The target is an N-acetyltransferase from Gammaproteobacteria: MTKQIKITSNAIADVYLQTISENDASDEYVQWLNDPLVNQYLETRFYQQDLASVIGFIKGILENPNEHLFTIRLKSNDKHIGNIKIGPINPHHNIGDVSLFIGDKDSWGKGIATQAIALISQYSFEQLKLRKLCAGAYKANVGSTKAFLKAGYVSDGVLANHYTFNGKPCDLVQVCLFNNQADKIVQIDVIPIAIS

The starting nanobody, numbered sequentially rather than by an antibody scheme, is: QVQLVESGGGLAKPGGSLRLSCVATGTSIKGNIMGWYRQAPGKDRELVAEIFDEYFINYADSVKGRFTISRDDAKNAVYLQMSDLKSEDTAVYYCNIGIPLRRLKEGEKYEYWGQGTRVTVSS

The two are predicted to dock like this:
């Protein structure tokens, strides 16, 4: 059974992260994955999503020690507004991939993605002992790349014409961040959640 | 103290060119997102161009193909080459530095702005 945690910081104004549970599979979460405005850069866009597929995904994540999925939640009202994941983790090299989406459109354009990335990145270095974090985005997804750069990630290359997007070749832009224990991204608190 | 000083604005005719410069003091621009924004009278400030490195350069659709952003980290400067100017480009142009969370020192903000340089395009 995966332990439940909350990741928060006094330096992060708007959001905290909380380990996903099966109870977080909601009609709204399903709608995010099927909404073209939300999913246009997600690989899930190629398949119709439903509650069963979301629950199955969550179950698979919870059983895999190299996958850590968190809800992104507003501090103001605890609303689930998106998800962020560290995984797959390669435990032989201590590297992992970060990916996220913000499904709640009222939360767009407020720096929330950068805040979530900062929280999971510090957690990944501090608690998961990872040495390198990686992320990739469609070149057209400028907002994603910018969110990672604002969190301190740097360019790590380009895979030329790696995807197709709107019927045309699209580069995959890669970014990364290396663990520097002397130079934290933000101070975090990792708080166990009581299981009732 | 972080300061950004813009220069190179002025009066141009439609189809003309201007080159804006922004020099930073009090911080290095290396490793930071640098940007040019503009604000026309009665409008909100909007992104014109931004640059991190050779892999992240982004332009507003209205200026693509006409404007070019560049940076010189050794001179601590960012530039905006504006070509094929249009009356719609008339605005005050502001330099911006985005400081990543990791590099933020106590008392610093996530971003700083210059005072602006006026560009007027009129027949």
């Amino acid at each position: 059974m995966t332990k439940q945690i909350k990741i928060t910081s006094n330096a992060i104004a708007d959001v905290y992260l909380q380990t996903i549970s099966e109870n977080d599979a909601s009609d709204e979460y399903v709608q995010w994955l099927n909404d073209p405005l939300v999913n246009q850069y997600l690989e899930t866009r190629f398949y119709q999503q439903d509650l069963a597929s979301v629950i199955g995904f969550i179950k698979g994540i919870l059983e895999n020690p190299n996958e850590h999925l968190f809800t992104i939640r507003l501090k103001s009202n605890d609303k689930h507004i998106g998800n962020i994941k560290i995984g797959p983790i390669n435990p032989h090299h201590n590297i992992g991939d970060v990916s996220l989406f913000i499904g709640d459109k009222d939360s767009w354009g407020k720096g929330i993605a950068t805040q979530a990335i900062a929280l999971i990145s510090q957690y990944s270095f501090e608690q998961l002992k990872l040495r390198k974090l990686c992320a990739g985005a469609y070149k057209a997804n400028v907002g994603s790349t910018k969110a990672f750069l604002k969190a301190g990630y740097v360019s790590d290359g380009v895979l030329a014409n790696h995807y197709t997007f709107n019927g045309k070749p699209c580069d995959l832009v890669q970014v990364c961040l290396f663990n520097n224990q002397a130079d934290k991204i933000v101070q975090i608190d990792v708080i166990p959640i009581a299981i009732s | 103290q972080v300061q950004l000083v813009e220069s190179g604005g002025g009066l141009a005719k439609p189809g003309g060119s201007l080159r804006l410069s922004c020099v930073a003091t009090g911080t290095s621009i290396k490793g930071n997102i640098m940007g040019w924004y503009r604000q026309a009278p009665g409008k909100d400030r909007e992104l014109v161009a931004e640059i991190f490195d050779e892999y992240f350069i982004n332009y507003a659709d209205s200026v693509k193909g006409r404007f070019t952003i560049s940076r010189d980290d050794a001179k601590n400067a960012v530039y905006l080459q504006m070509s094929d100017l249009k009356s719609e480009d008339t605005a005050v142009y502001y330099c911006n530095i985005g400081i990543p969370l990791r590099r933020l020192k106590e008392g610093e903000k996530y971003e700083y702005w210059g005072q602006g340089t006026r560009v007027t395009v009129s027949s």

All structures and changes in binding described here are predictions, not measurements.

The first variant is Y55Q+L101Y. Y55, in CDR2, rests against target S155 and V158, while L101, in CDR3, contacts target T114 and forms a backbone hydrogen bond with K150. Benchmarked against the parent sequence, here the starting nanobody, the variant ranks about equally for predicted binding and is not kept. Q55 adds a hydrogen bond to the target's G157 backbone. Y101 reaches target I12, A118 and V186 but loses the bond to K150, so gains and losses may cancel.

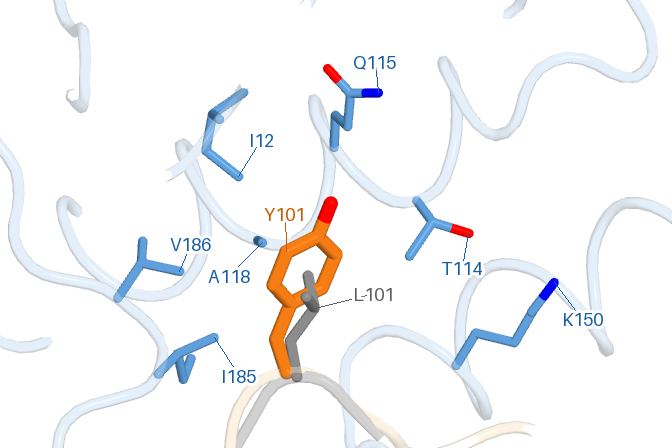
L101Y near target I12, T114, A118 and V186, with the old side chain in gray, the new one in orange and target residues in blue. Here and below, any dashes link polar atoms that lie close in one sampled model; the discussion ignores those that don't recur across predictions.

N58E+P100W+R102N alters N58, which lies against target V142; P100, which grazes L149, K150 and G152; and R102, which contacts I185 and forms a salt bridge with D183. Set against the parent sequence, this variant is predicted to be a roughly equivalent binder and is dropped. E58 and N102 retain the nonpolar contacts, and W100 settles against target G152. The salt bridge and L101's backbone bond disappear, suggesting that both are dispensable or are offset by the tryptophan.

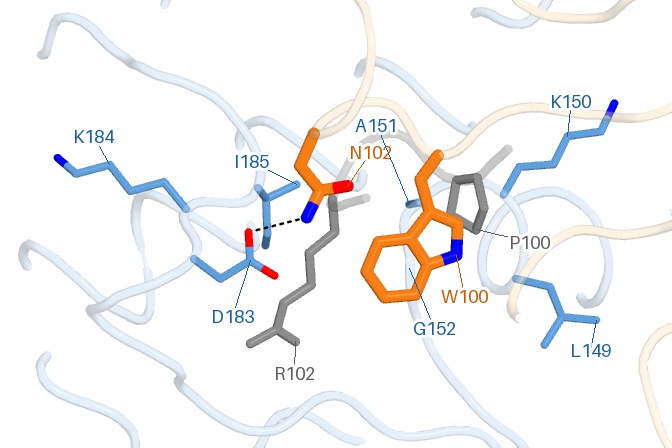
R102N and P100W near target K150, G152, D183 and I185.

F52L+R102W replaces the CDR2 ring that covers target L149 and V154, along with the arginine paired with D183. With these replacements, the binder is expected to underperform the parent sequence by a wide margin. No reliable pose emerges. Since the salt bridge was given up without net cost before, the loss of the ring or the bulk of W102 is the likelier cause.

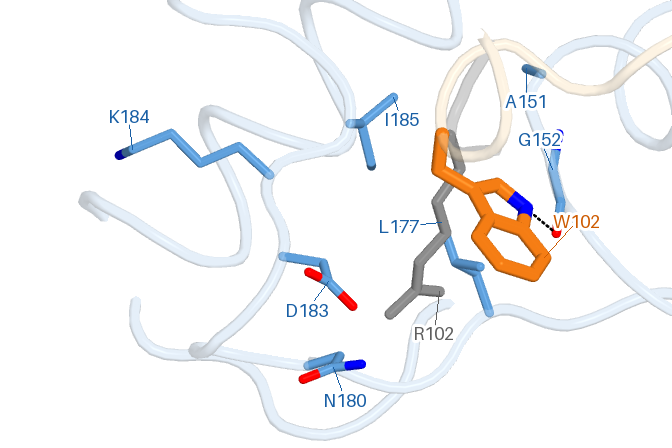
R102W near target D183, K184 and I185.

E50T+F52W changes the same ring and E50, which forms a salt bridge with target K146. Compared with the parent sequence, the variant shows a large loss of predicted affinity. Its placement on the target is uncertain. Threonine cannot supply the negative charge, and tryptophan may crowd the site, but the two effects cannot be separated.

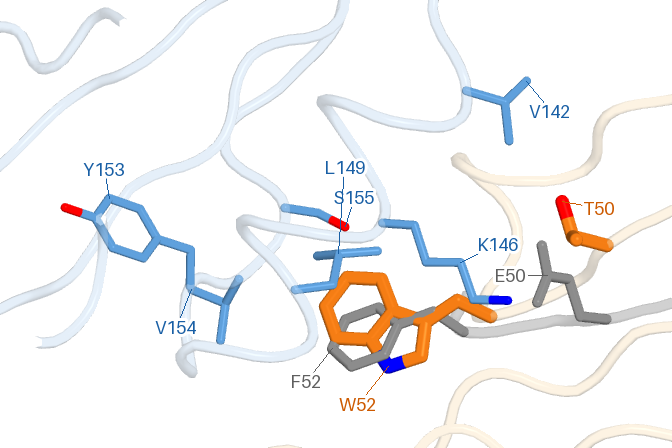
F52W and E50T near target K146, L149 and V154.

I33V+D53L involves I33, which sits in CDR1 against target K146 and L149, and D53, which hydrogen-bonds to target S155. Modelled engagement of the target wanes sharply, and no dependable binding mode is found. Valine only trims the side chain, whereas leucine cannot make the aspartate's hydrogen bond, making D53L the more plausible culprit.

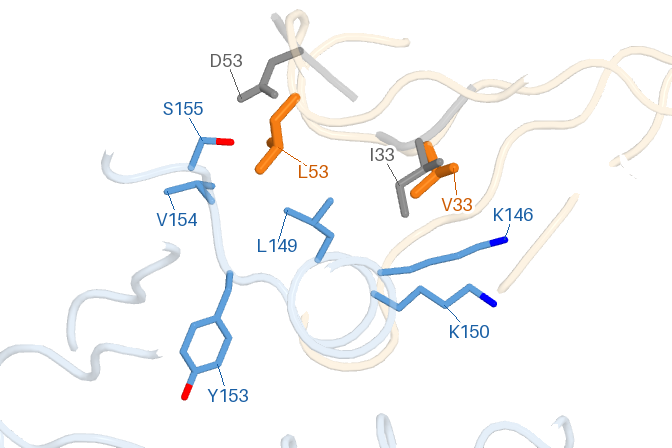
I33V and D53L near target K146, L149 and S155, with the variant laid onto the earlier design's pose.

F52L+Y55F changes the rings that contact target L149 and V154 and target S155 and V158, respectively. The variant ranks far below the parent sequence for predicted binding and cannot be placed with confidence. Position 55 loses only a hydroxyl and has already accepted glutamine, so suspicion falls mainly on the leucine at 52.

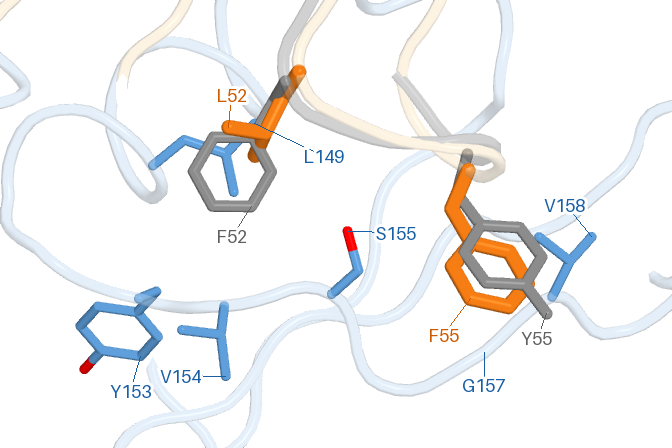
F52L and Y55F near target L149, V154, S155 and V158.

F52V+Y55N puts smaller residues at the same two positions, facing the target's L149 and its strand around S155. This variant is computed to be a much weaker binder than the parent sequence, again without a well-defined pose. Branched valine may fit poorly where the flat ring lay, and asparagine may be too short to reach target V158.

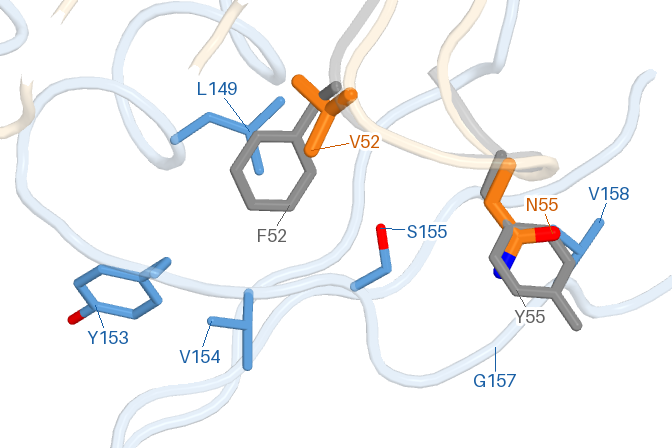
Y55N and F52V near target L149, V154, S155 and V158.

F52S+L101Q introduces polar residues in place of the ring over target L149 and V154 and the leucine beside T114 and K150. With both included, the binder is expected to underperform the parent sequence. A pose survives, but S52 only brushes target L149, and Q101 only skims A11, K150 and I185. Binder P100 moves against target G152, which apparently does not make up for the two loosened contacts.

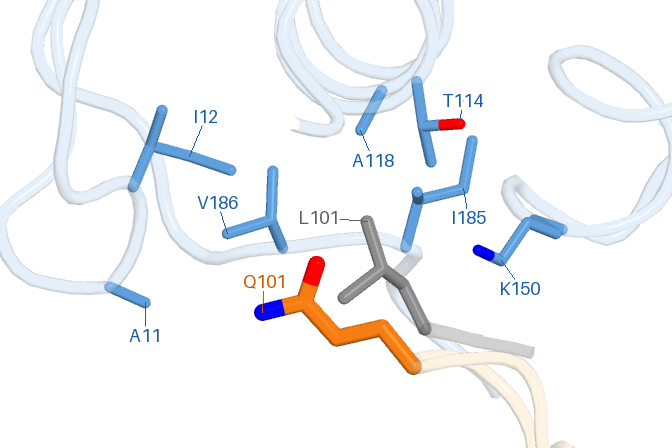
L101Q near target A11, T114, K150 and I185.

G31N+L104F changes a CDR1 residue and a CDR3 residue, neither in steady contact with the target. Compared with the parent sequence, the variant shows a gain in predicted affinity and becomes the new parent. F104 lies against target K184 and V186, while N31 lightly touches V154. The ring probably helps by covering nonpolar surface that leucine left unused, although N31 may contribute.

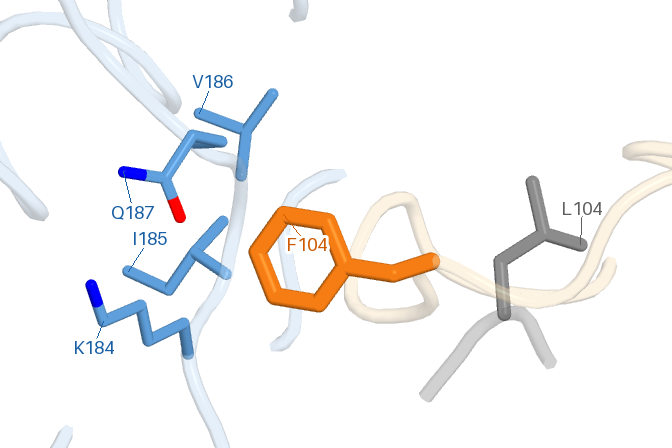
L104F near target K184 and V186, with the old binder laid onto the new pose.

I33N+F52L alters two residues that both contact target L149 in the new parent, with F52 also reaching V154. Predicted engagement falls steeply, leaving no trustworthy pose. Every variant containing F52L has now behaved this way, though asparagine at 33 may add to the damage by placing a polar group beside the target leucine.

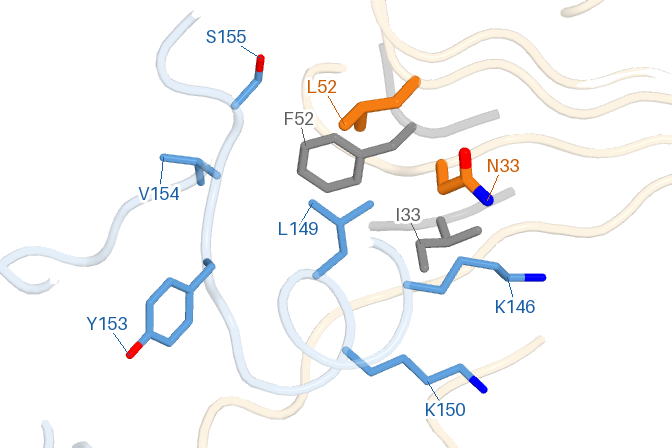
F52L and I33N near target K146, L149 and V154.

S28T+I33L pairs a replacement at S28, which has no lasting target contact, with one at the isoleucine beside target L149. Benchmarked against the parent sequence, the variant ranks about equally for predicted binding and is not retained. T28 stays clear of the target, while L33 trades L149 for K146 and K150. The hydrocarbon portions of these lysines may be comparable partners for an aliphatic side chain.

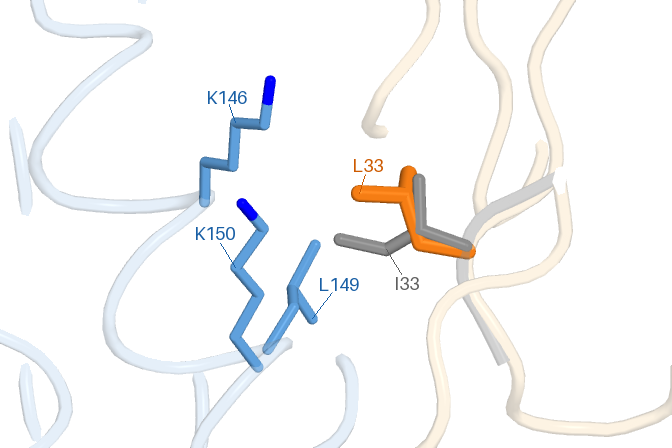
I33L near target K146, L149 and K150.

I33V+F104L shortens the residue beside target L149 and removes the ring from K184 and V186. The variant is predicted to be a weaker binder than the parent sequence. V33 still reaches L149, but L104 has no stable contact, and L101 loses its backbone bond to target K150. This supports a role for F104, though a cost from valine is not excluded.

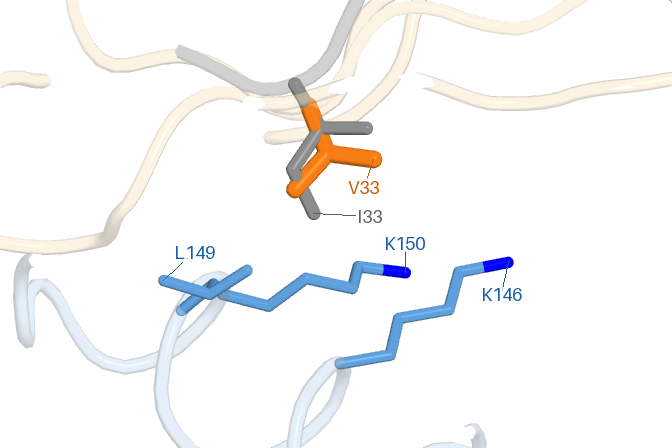
I33V near target K146, L149 and K150.

K30S+G98D+K109E changes K30 in CDR1 and G98 and K109 in CDR3, none of which consistently touches the target. With these replacements, the binder is expected to outbind the parent sequence, and all three are carried forward. S30 and E109 remain out of contact, D98 lightly touches target K146 and K150, and binder I33 regains K146. A more negative binder may better complement this lysine-bearing helix, but no single replacement can be credited.

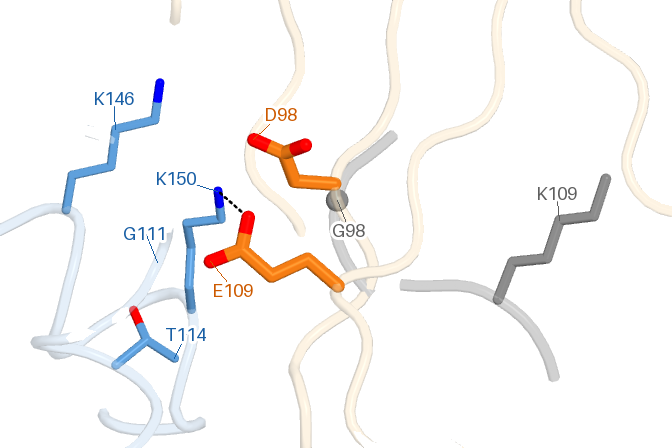
G98D and K109E near target T114, K146 and K150.

N31G+F104W+E109Q alters N31, which grazes target V154; F104, now modelled against target A11; and the noncontacting E109. Relative to the parent sequence, the variant shows a loss of predicted affinity. W104 extends to target I12 and Q115 as well as A11, while G31 and Q109 make no steady contact. The wider footprint does not explain the decline, which could reflect a more flexible CDR1, the lost negative charge or an awkward fit of the larger ring.

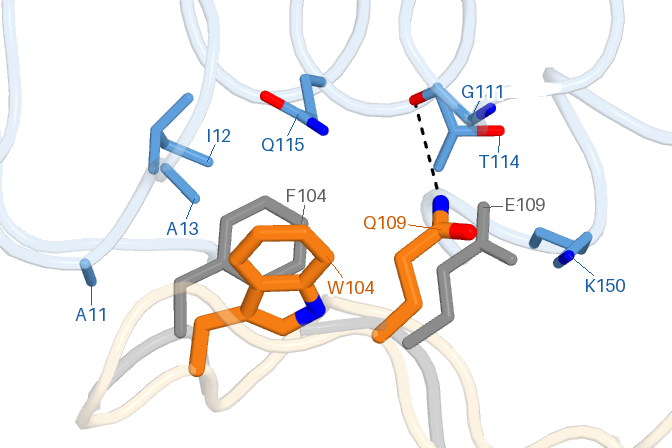
F104W and E109Q near target A11, I12, Q115 and K150.

D53Y+G107Y places tyrosines at the aspartate bonded to target S155 and at a CDR3 glycine that is free of the target. Modelled engagement weakens greatly. Neither tyrosine finds a steady contact, and although binder I33 and P100 pick up target K150, I33 leaves L149, F52 leaves V154 and Y55 leaves V158. Together with the D53L variant, this suggests that the S155 hydrogen bond positions CDR2, though replacing the glycine could also distort CDR3.

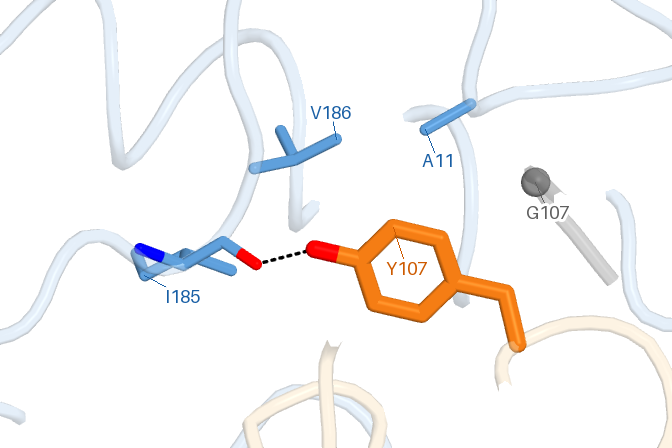
G107Y near target A11, I185 and V186, with the old binder laid onto the new pose.

P100R+G107A+E108N changes the proline that skims target L149, K150 and G152, plus two CDR3 residues without stable contacts. The variant ranks below the parent sequence for predicted binding. R100 hydrogen-bonds to the target backbone at L149, G152 and Y153, and D98 gains a salt bridge with K150, but I33 loses target L149 and L101 loses T114. Those losses, an altered loop shape or the more positive charge may outweigh the new bonds.

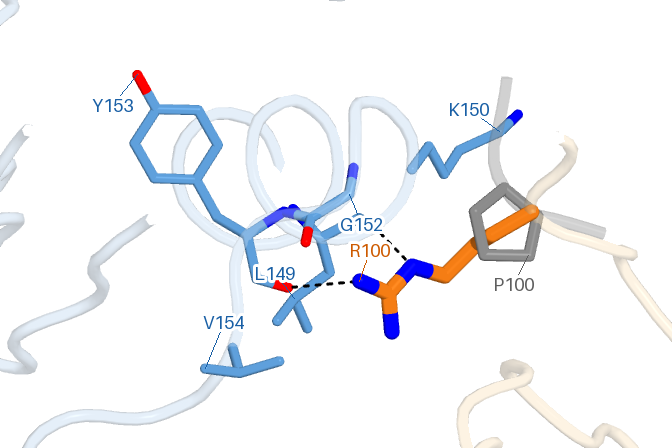
P100R near target L149, K150, G152 and Y153.

I33L+F52N replaces the isoleucine against target K146 and L149 and the ring over L149 and V154. Set against the parent sequence, this variant is predicted to be a far stronger binder and is adopted. The pose shifts, with L33 retaining K146 and N52 retaining L149. L101 releases target T114 and K150, while P100 closes onto K150 and R103 hydrogen-bonds to its backbone, despite bringing two positive charges together. I33L made little difference in an earlier parent, which points to F52N or to the combination. The small, planar amide may permit a seating that the other replacements at 52 did not, but the contacts alone do not explain the size of the gain.

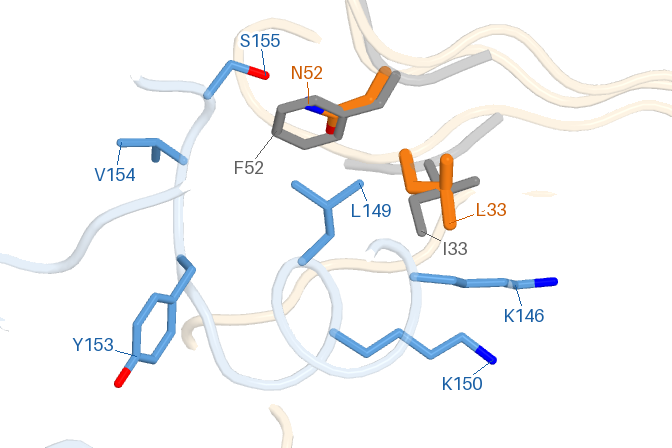
F52N and I33L near target K146, L149, K150 and V154.

The best design overall carries K30S+G31N+I33L+F52N+G98D+L104F+K109E, has a confidently modelled interface and ranks far above the starting nanobody for predicted binding: QVQLVESGGGLAKPGGSLRLSCVATGTSISNNLMGWYRQAPGKDRELVAEINDEYFINYADSVKGRFTISRDDAKNAVYLQMSDLKSEDTAVYYCNIDIPLRRFKEGEEYEYWGQGTRVTVSS

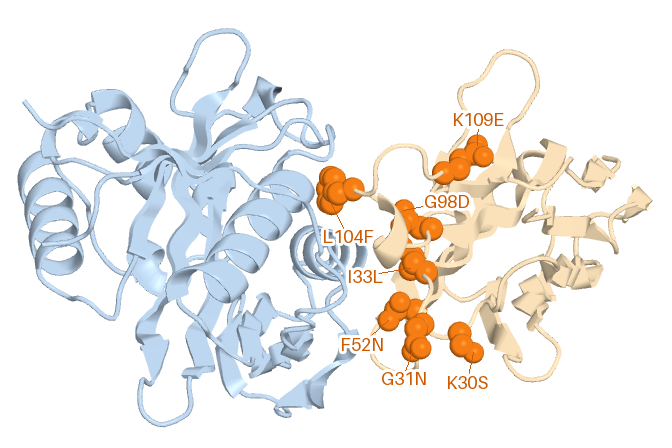
The final complex, with the target in pale blue, the binder in pale orange and side chains that differ from the start as orange spheres.

The predictions favor a binder that grips the target helix from V142 to K150 and extends to the strand beside it. Binder F56, never varied, covers target V142, T145, K146 and L149. An acidic residue at 50 pairs with target K146, an aliphatic residue at 33 lies along that lysine, and aspartate at 53 hydrogen-bonds to S155. Y55 covers target S155 and V158, although glutamine appears tolerated there. At 52, beside target L149, the favored residue is asparagine in combination with L33, followed by the original phenylalanine.

In CDR3, the models favor D98, P100 and R103 around target K150, and phenylalanine at 104, which in the final pose lies against target I12, T114, Q115, A118 and V186. Binder K105 adds a salt bridge to target D183 and a hydrogen bond to the K184 backbone. Reduced positive charge at 30 and 109 also appears compatible with better predicted binding.

The predictions argue against leucine, valine, tryptophan or serine at 52, loss of the acids at 50 or 53, a return to leucine at 104 and replacement of G107, although each was tested only alongside other changes. Additional contacts do not reliably improve predicted binding, particularly when they come at the expense of existing ones around target L149 and S155.